A nanobody against the Enkurin domain of human Enkurin

Target, the human Enkurin domain: KRNEEIKKAQEDYDRYIQENLKKAAMKRLSDEEREAVLQGLKKNWEEVHKEFQSLSVFIDSIPKKIRKQRLEEEMKQLEHDIGIIEKHKIIYI

Starting nanobody, numbered sequentially along the chain: EVQLLESGGGEVQPGGSLRLSCAASGFISSLSVMSWYRQAPGKQREWVSTIVANSYIDYAESVKGRFTISRDNAKNTLYLQMSSLRAEDTAVYYCAKGSLVIGPGGGPYISWGQGTLVTVKP

Every structure and every effect on binding reported here came from computation, not from experiment.

The first design carried Leu100Ile + Ile102Leu in the binder's CDR3, where Leu100 had rested against target Ile91 and Ile93, and Ile102 against His88 and Ile91. Its predicted interface was likely better than that of the starting nanobody, and it became the template. Ile100 kept the same partners, Leu102 exchanged Ile91 for Ile84, and binder Tyr56 lost a hydrogen bond to target Lys27. Different branching may have suited this hydrophobic surface, though neither change was tested alone.

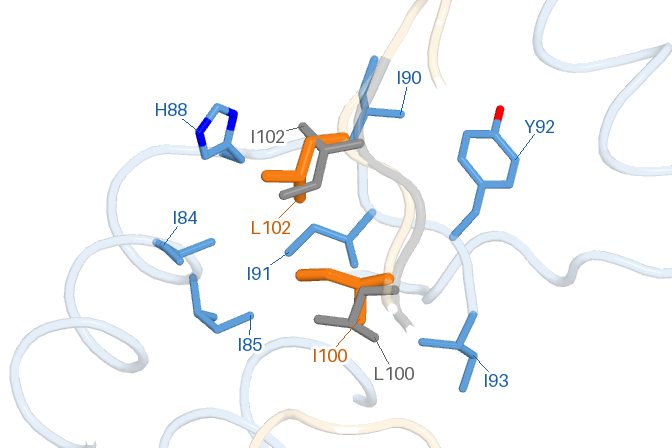
Leu100Ile + Ile102Leu, with old side chains in gray, new ones in orange, and target residues including Ile84, His88, Ile91 and Ile93 in blue. In every panel, a dashed line is a polar contact in that particular model; the text follows the consensus of the predictions, so the two can differ.

Phe27His changed a CDR1 residue that lay against Gln77 on a target helix. The change did not move predicted binding, and the template was kept. His27 made no lasting target contact and some packing disappeared elsewhere, but new hydrogen bonds to target Ala24, Gly40 and Asn44 may have compensated.

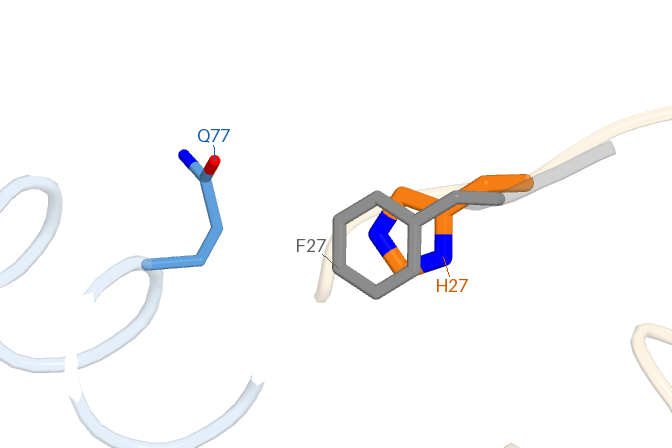
Phe27His beside target Gln77.

Phe27Leu + Asn54Leu replaced the same ring at target Gln77 and a CDR2 asparagine that grazed target Asn44. Modelled association was disfavored relative to the template, so both changes were dropped. Neither leucine settled on the target, and binder Ala53 lost contact with target Gly40. Removing a polar partner for Asn44 may have contributed, but the two changes could not be separated.

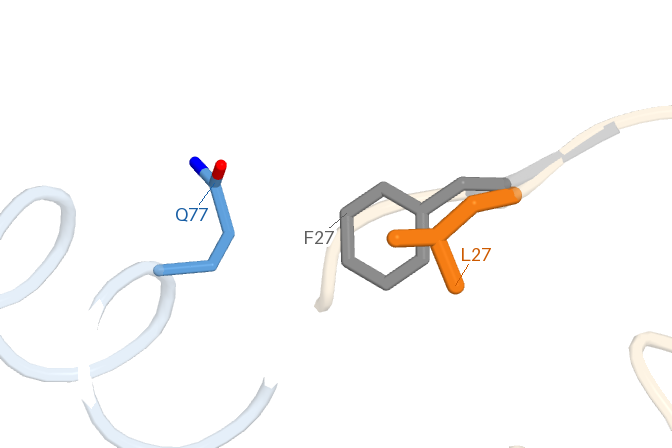
Phe27Leu beside target Gln77.

Tyr56Phe removed the hydroxyl from a CDR2 ring that touched target Lys27, Leu29, Glu33 and Ile93. With it in place, predicted binding was about the same as for the template, which stayed. Phe56 held all those contacts and added target Val37, suggesting that the ring did most of the work.

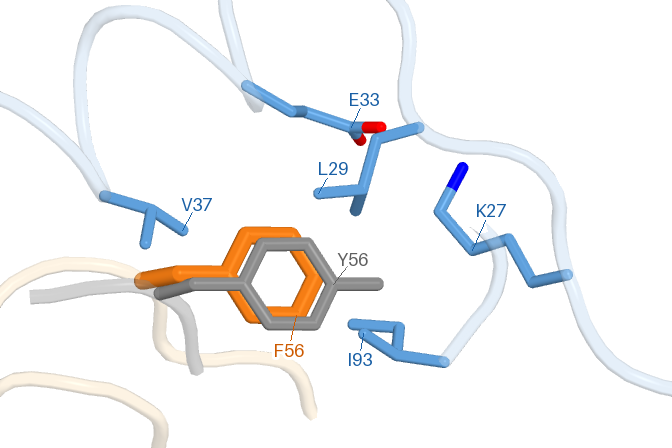
Tyr56Phe among target Lys27, Leu29, Glu33, Val37 and Ile93.

Phe27Ser put a small polar residue in place of the ring lying on target Gln77. The computed interface was likely equal to the template's, and the change was not kept. Ser27 had no stable partner, and packing shifted elsewhere. Together with the histidine result, this suggested that the Gln77 contact was dispensable.

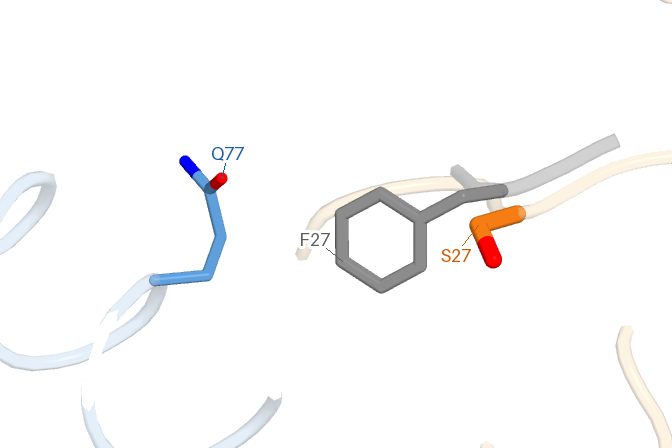
Phe27Ser beside target Gln77.

Val52Asp changed a CDR2 residue that sat against Val37 on a target helix. It severely impaired predicted binding and was discarded. The binder could no longer be placed reliably on the target, leaving no new contacts to inspect. A likely cause was the cost of stripping water from a carboxylate at a hydrophobic patch.

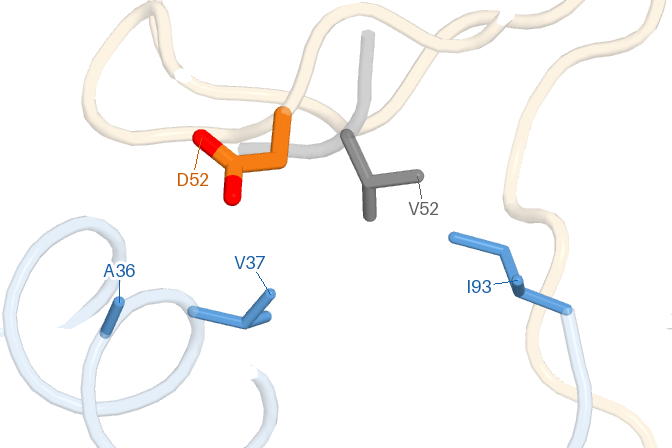
Val52Asp with target Ala36, Val37 and Ile93.

Ser32Ala + Pro104Gly + Gly106Pro + Gly107Pro altered one CDR1 and three CDR3 residues, none in consistent contact with the target. Modelled association was slightly favored over the template, and this design replaced it. Pro107 met target Tyr16 and Gly104 brushed target Tyr13, while Ala32 and Pro106 stayed unengaged and binder Leu31 lost target Ile84. Proline packing against an aromatic ring, or a stiffer loop, could have explained the small gain, but no single change could be credited.

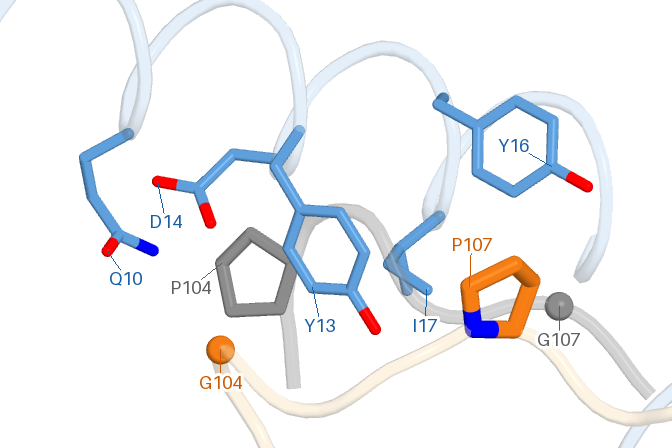
Gly107Pro and Pro104Gly near target Tyr13, Tyr16 and Ile17.

Next came Phe27Gln + Ser29Tyr + Ala53His + Val101Met. Phe27 had touched target Gln77, Ser29 had skimmed Gln77 and Asp81, Ala53 had fitted against Val37, Gly40 and Leu41, and Val101 had contacted Met26 while pairing backbones with Tyr92. With these changes, predicted binding was weaker, and the template stood.

Gln27 left the target, Tyr29 took up Gln77, His53 hydrogen-bonded to Asn44, and Met101 added packing with Lys23 and Tyr92. However, binder Val52 lost target Val37, and binder Ser30 and Ser55 lost their hydrogen bonds to Asn44 and Ala36. One possibility was that the bulkier His53 unseated CDR2 from the helix.

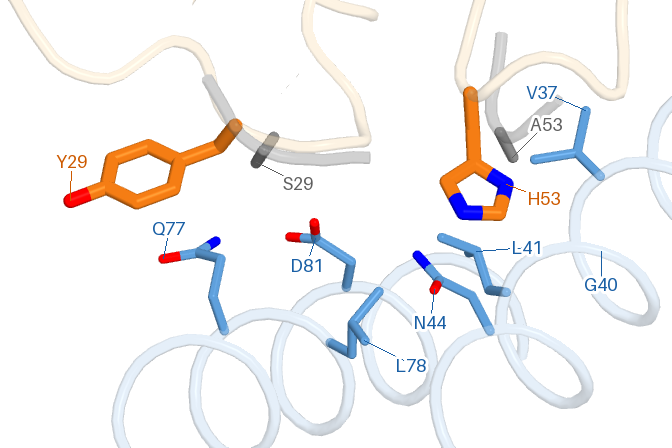
Ala53His and Ser29Tyr with target residues including Gly40, Leu41, Asn44 and Gln77.

Ser55Gly + Asp58Ser + Ile100Leu + Leu102Pro spanned CDR2 and CDR3. Ser55 had hydrogen-bonded to the backbone of target Ala36, Asp58 had no regular partner, Ile100 had touched Ile91 and Ile93, and Leu102 had touched Ile84 and His88. The computed interface was likely far worse than the template's, and the design was set aside.

The binder shifted, bringing Leu100 onto target Asp81 and Ile85 as well as Ile91, and CDR1 toward target Arg70 and Glu74. Pro102 kept the leucine's partners, while Gly55 and Ser58 made only glancing contacts. Loss of the serine hydrogen bond and a proline constraint on CDR3 may both have destabilized the earlier arrangement.

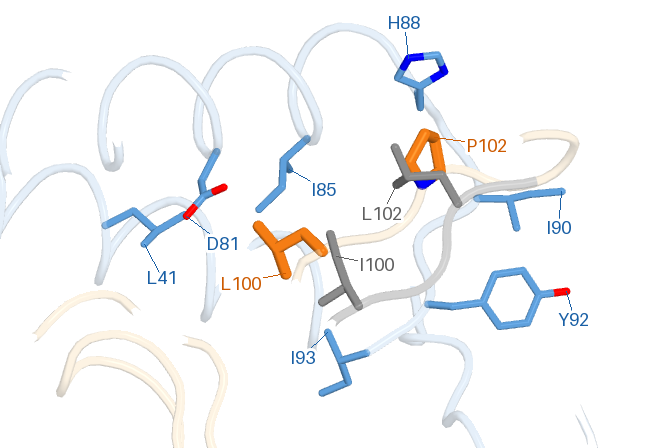
Ile100Leu and Leu102Pro with target residues including Asp81, Ile85, His88 and Ile93.

Val52Ile added one carbon to the side chain facing target Val37. It improved predicted binding, and the design became the template. Ile52 retained Val37 and also reached target Ile93, while binder Asn54 and Tyr56 gained hydrogen bonds to target Asn44 and Lys27. The longer side chain probably filled hydrophobic space between the helix and the end of the target chain.

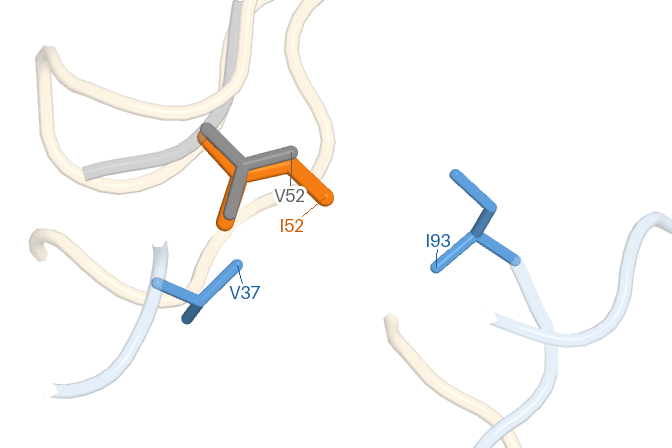
Val52Ile with target Val37 and Ile93.

Tyr56Phe was then tried on this template, where the tyrosine hydrogen-bonded to target Lys27 and touched Leu29, Glu33, Val37 and Ile93. Modelled association was on par with the template, so tyrosine stayed. Phe56 lost Lys27 and Leu29, while binder Ile100 and Leu102 picked up target Ile93 and Ile91. The hydroxyl again appeared to matter little.

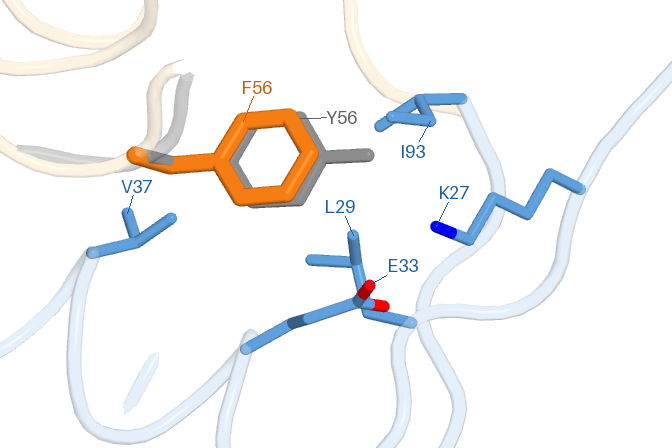
Tyr56Phe with target Lys27, Leu29, Glu33, Val37 and Ile93.

Ser29Tyr + Ile100Ala + Gly104Ser + Gly105Trp trimmed the isoleucine resting on target Ile91 and enlarged three lightly engaged residues, Ser29 near target Gln77 and Asp81 and both glycines near target Tyr13. With these in place, predicted binding was far weaker, and the template was retained. No dependable bound arrangement emerged, so contacts could not explain the result. Lost hydrophobic bulk at 100 and crowding in the glycine-rich loop were both plausible.

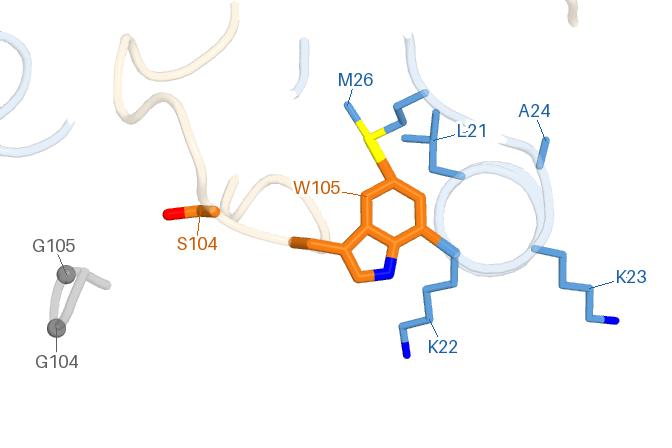
Gly105Trp and Gly104Ser, with the old binder laid onto the new pose, near target Leu21, Lys22, Lys23, Ala24 and Met26.

Pro107Met replaced the CDR3 proline lying against target Tyr16. The computed interface was likely equal to the template's, and proline was kept. Met107 instead ran along target Glu19, Lys22, Lys23 and Met26, and the loop backbone gained hydrogen bonds to target Ile90 and Lys23. Greater flexibility and lost CDR2 contacts with target Val37 and Lys27 may have cancelled these gains.

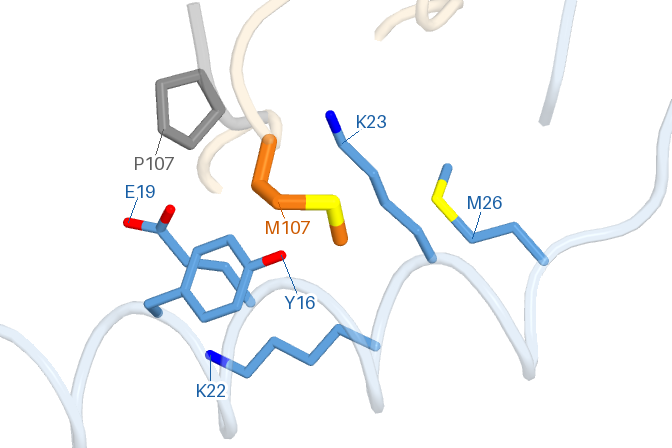
Pro107Met with target Tyr16, Glu19, Lys22, Lys23 and Met26.

Val33Ile + Tyr56Phe + Ile100Leu + Leu102Ala involved all three CDRs. Val33 had touched target Ile93, Tyr56 the patch around Leu29 and Val37, Ile100 had met Ile91, and Leu102 had lain on Ile84 and His88 with a backbone hydrogen bond to Tyr13. The combination greatly impaired predicted binding and was dropped.

Ile33, Phe56 and Leu100 preserved their packing partners, but Ala102 held only His88, and the CDR2 hydrogen bonds to target Lys27 and Asn44 vanished. Since Tyr56Phe alone had been neutral, shortening residue 102 was a reasonable suspect, though the changes at 33 and 100 were not ruled out.

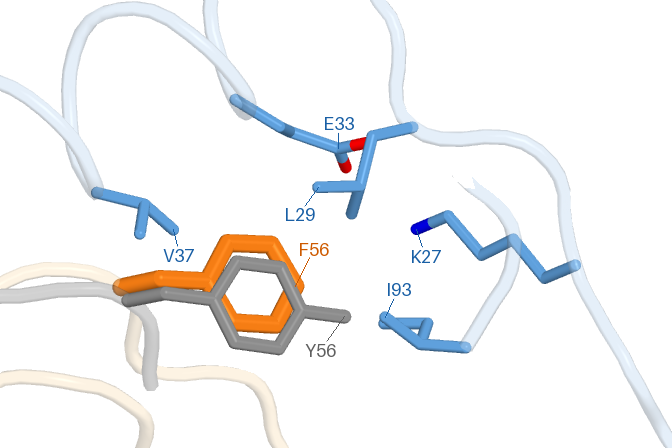
Tyr56Phe beside target Lys27, Leu29, Glu33, Val37 and Ile93.

The best design overall carried Ser32Ala + Val52Ile + Leu100Ile + Ile102Leu + Pro104Gly + Gly106Pro + Gly107Pro. It was predicted to bind far better than the starting nanobody, through a confidently modelled interface.

Final sequence: EVQLLESGGGEVQPGGSLRLSCAASGFISSLAVMSWYRQAPGKQREWVSTIIANSYIDYAESVKGRFTISRDNAKNTLYLQMSSLRAEDTAVYYCAKGSIVLGGGPPPYISWGQGTLVTVKP

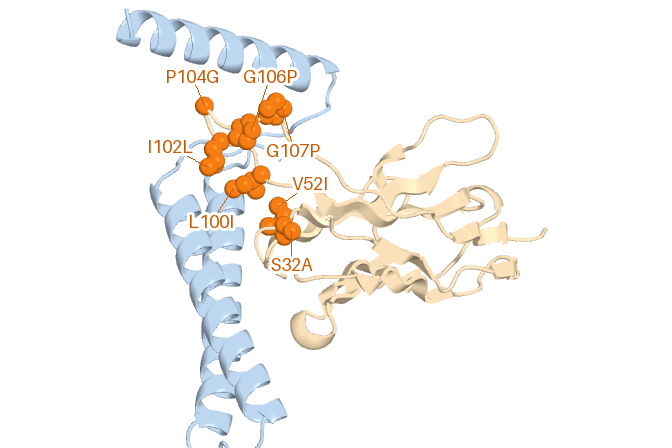
The final complex, with the target in pale blue, the binder in pale orange, and side chains that differ from the start as orange spheres.

The predictions favored closely fitted hydrophobic side chains on the binder: isoleucine at 52 bridging target Val37 and Ile93, an aromatic ring at 56 beside it, and the pair Ile100 and Leu102 against target Ile91, Ile84 and His88. Binder Leu31, Val33 and Ala53 extended this packing, Val101 paired backbones with target Tyr92, and Pro107 and Pro108 met target Tyr16. Small polar binder residues supplied hydrogen bonds, Ser30 and Asn54 to target Asn44 and Ser55 to the Ala36 backbone.

Binder position 27 tolerated histidine or serine, and 107 tolerated methionine, without predicted benefit. The predictions argued most directly against a negative charge at 52. Less certainly, because these changes came in combinations, they disfavored bulk at 53 or 105, loss of the polar side chains at 54 and 55, alanine or leucine at 100, and alanine or proline at 102.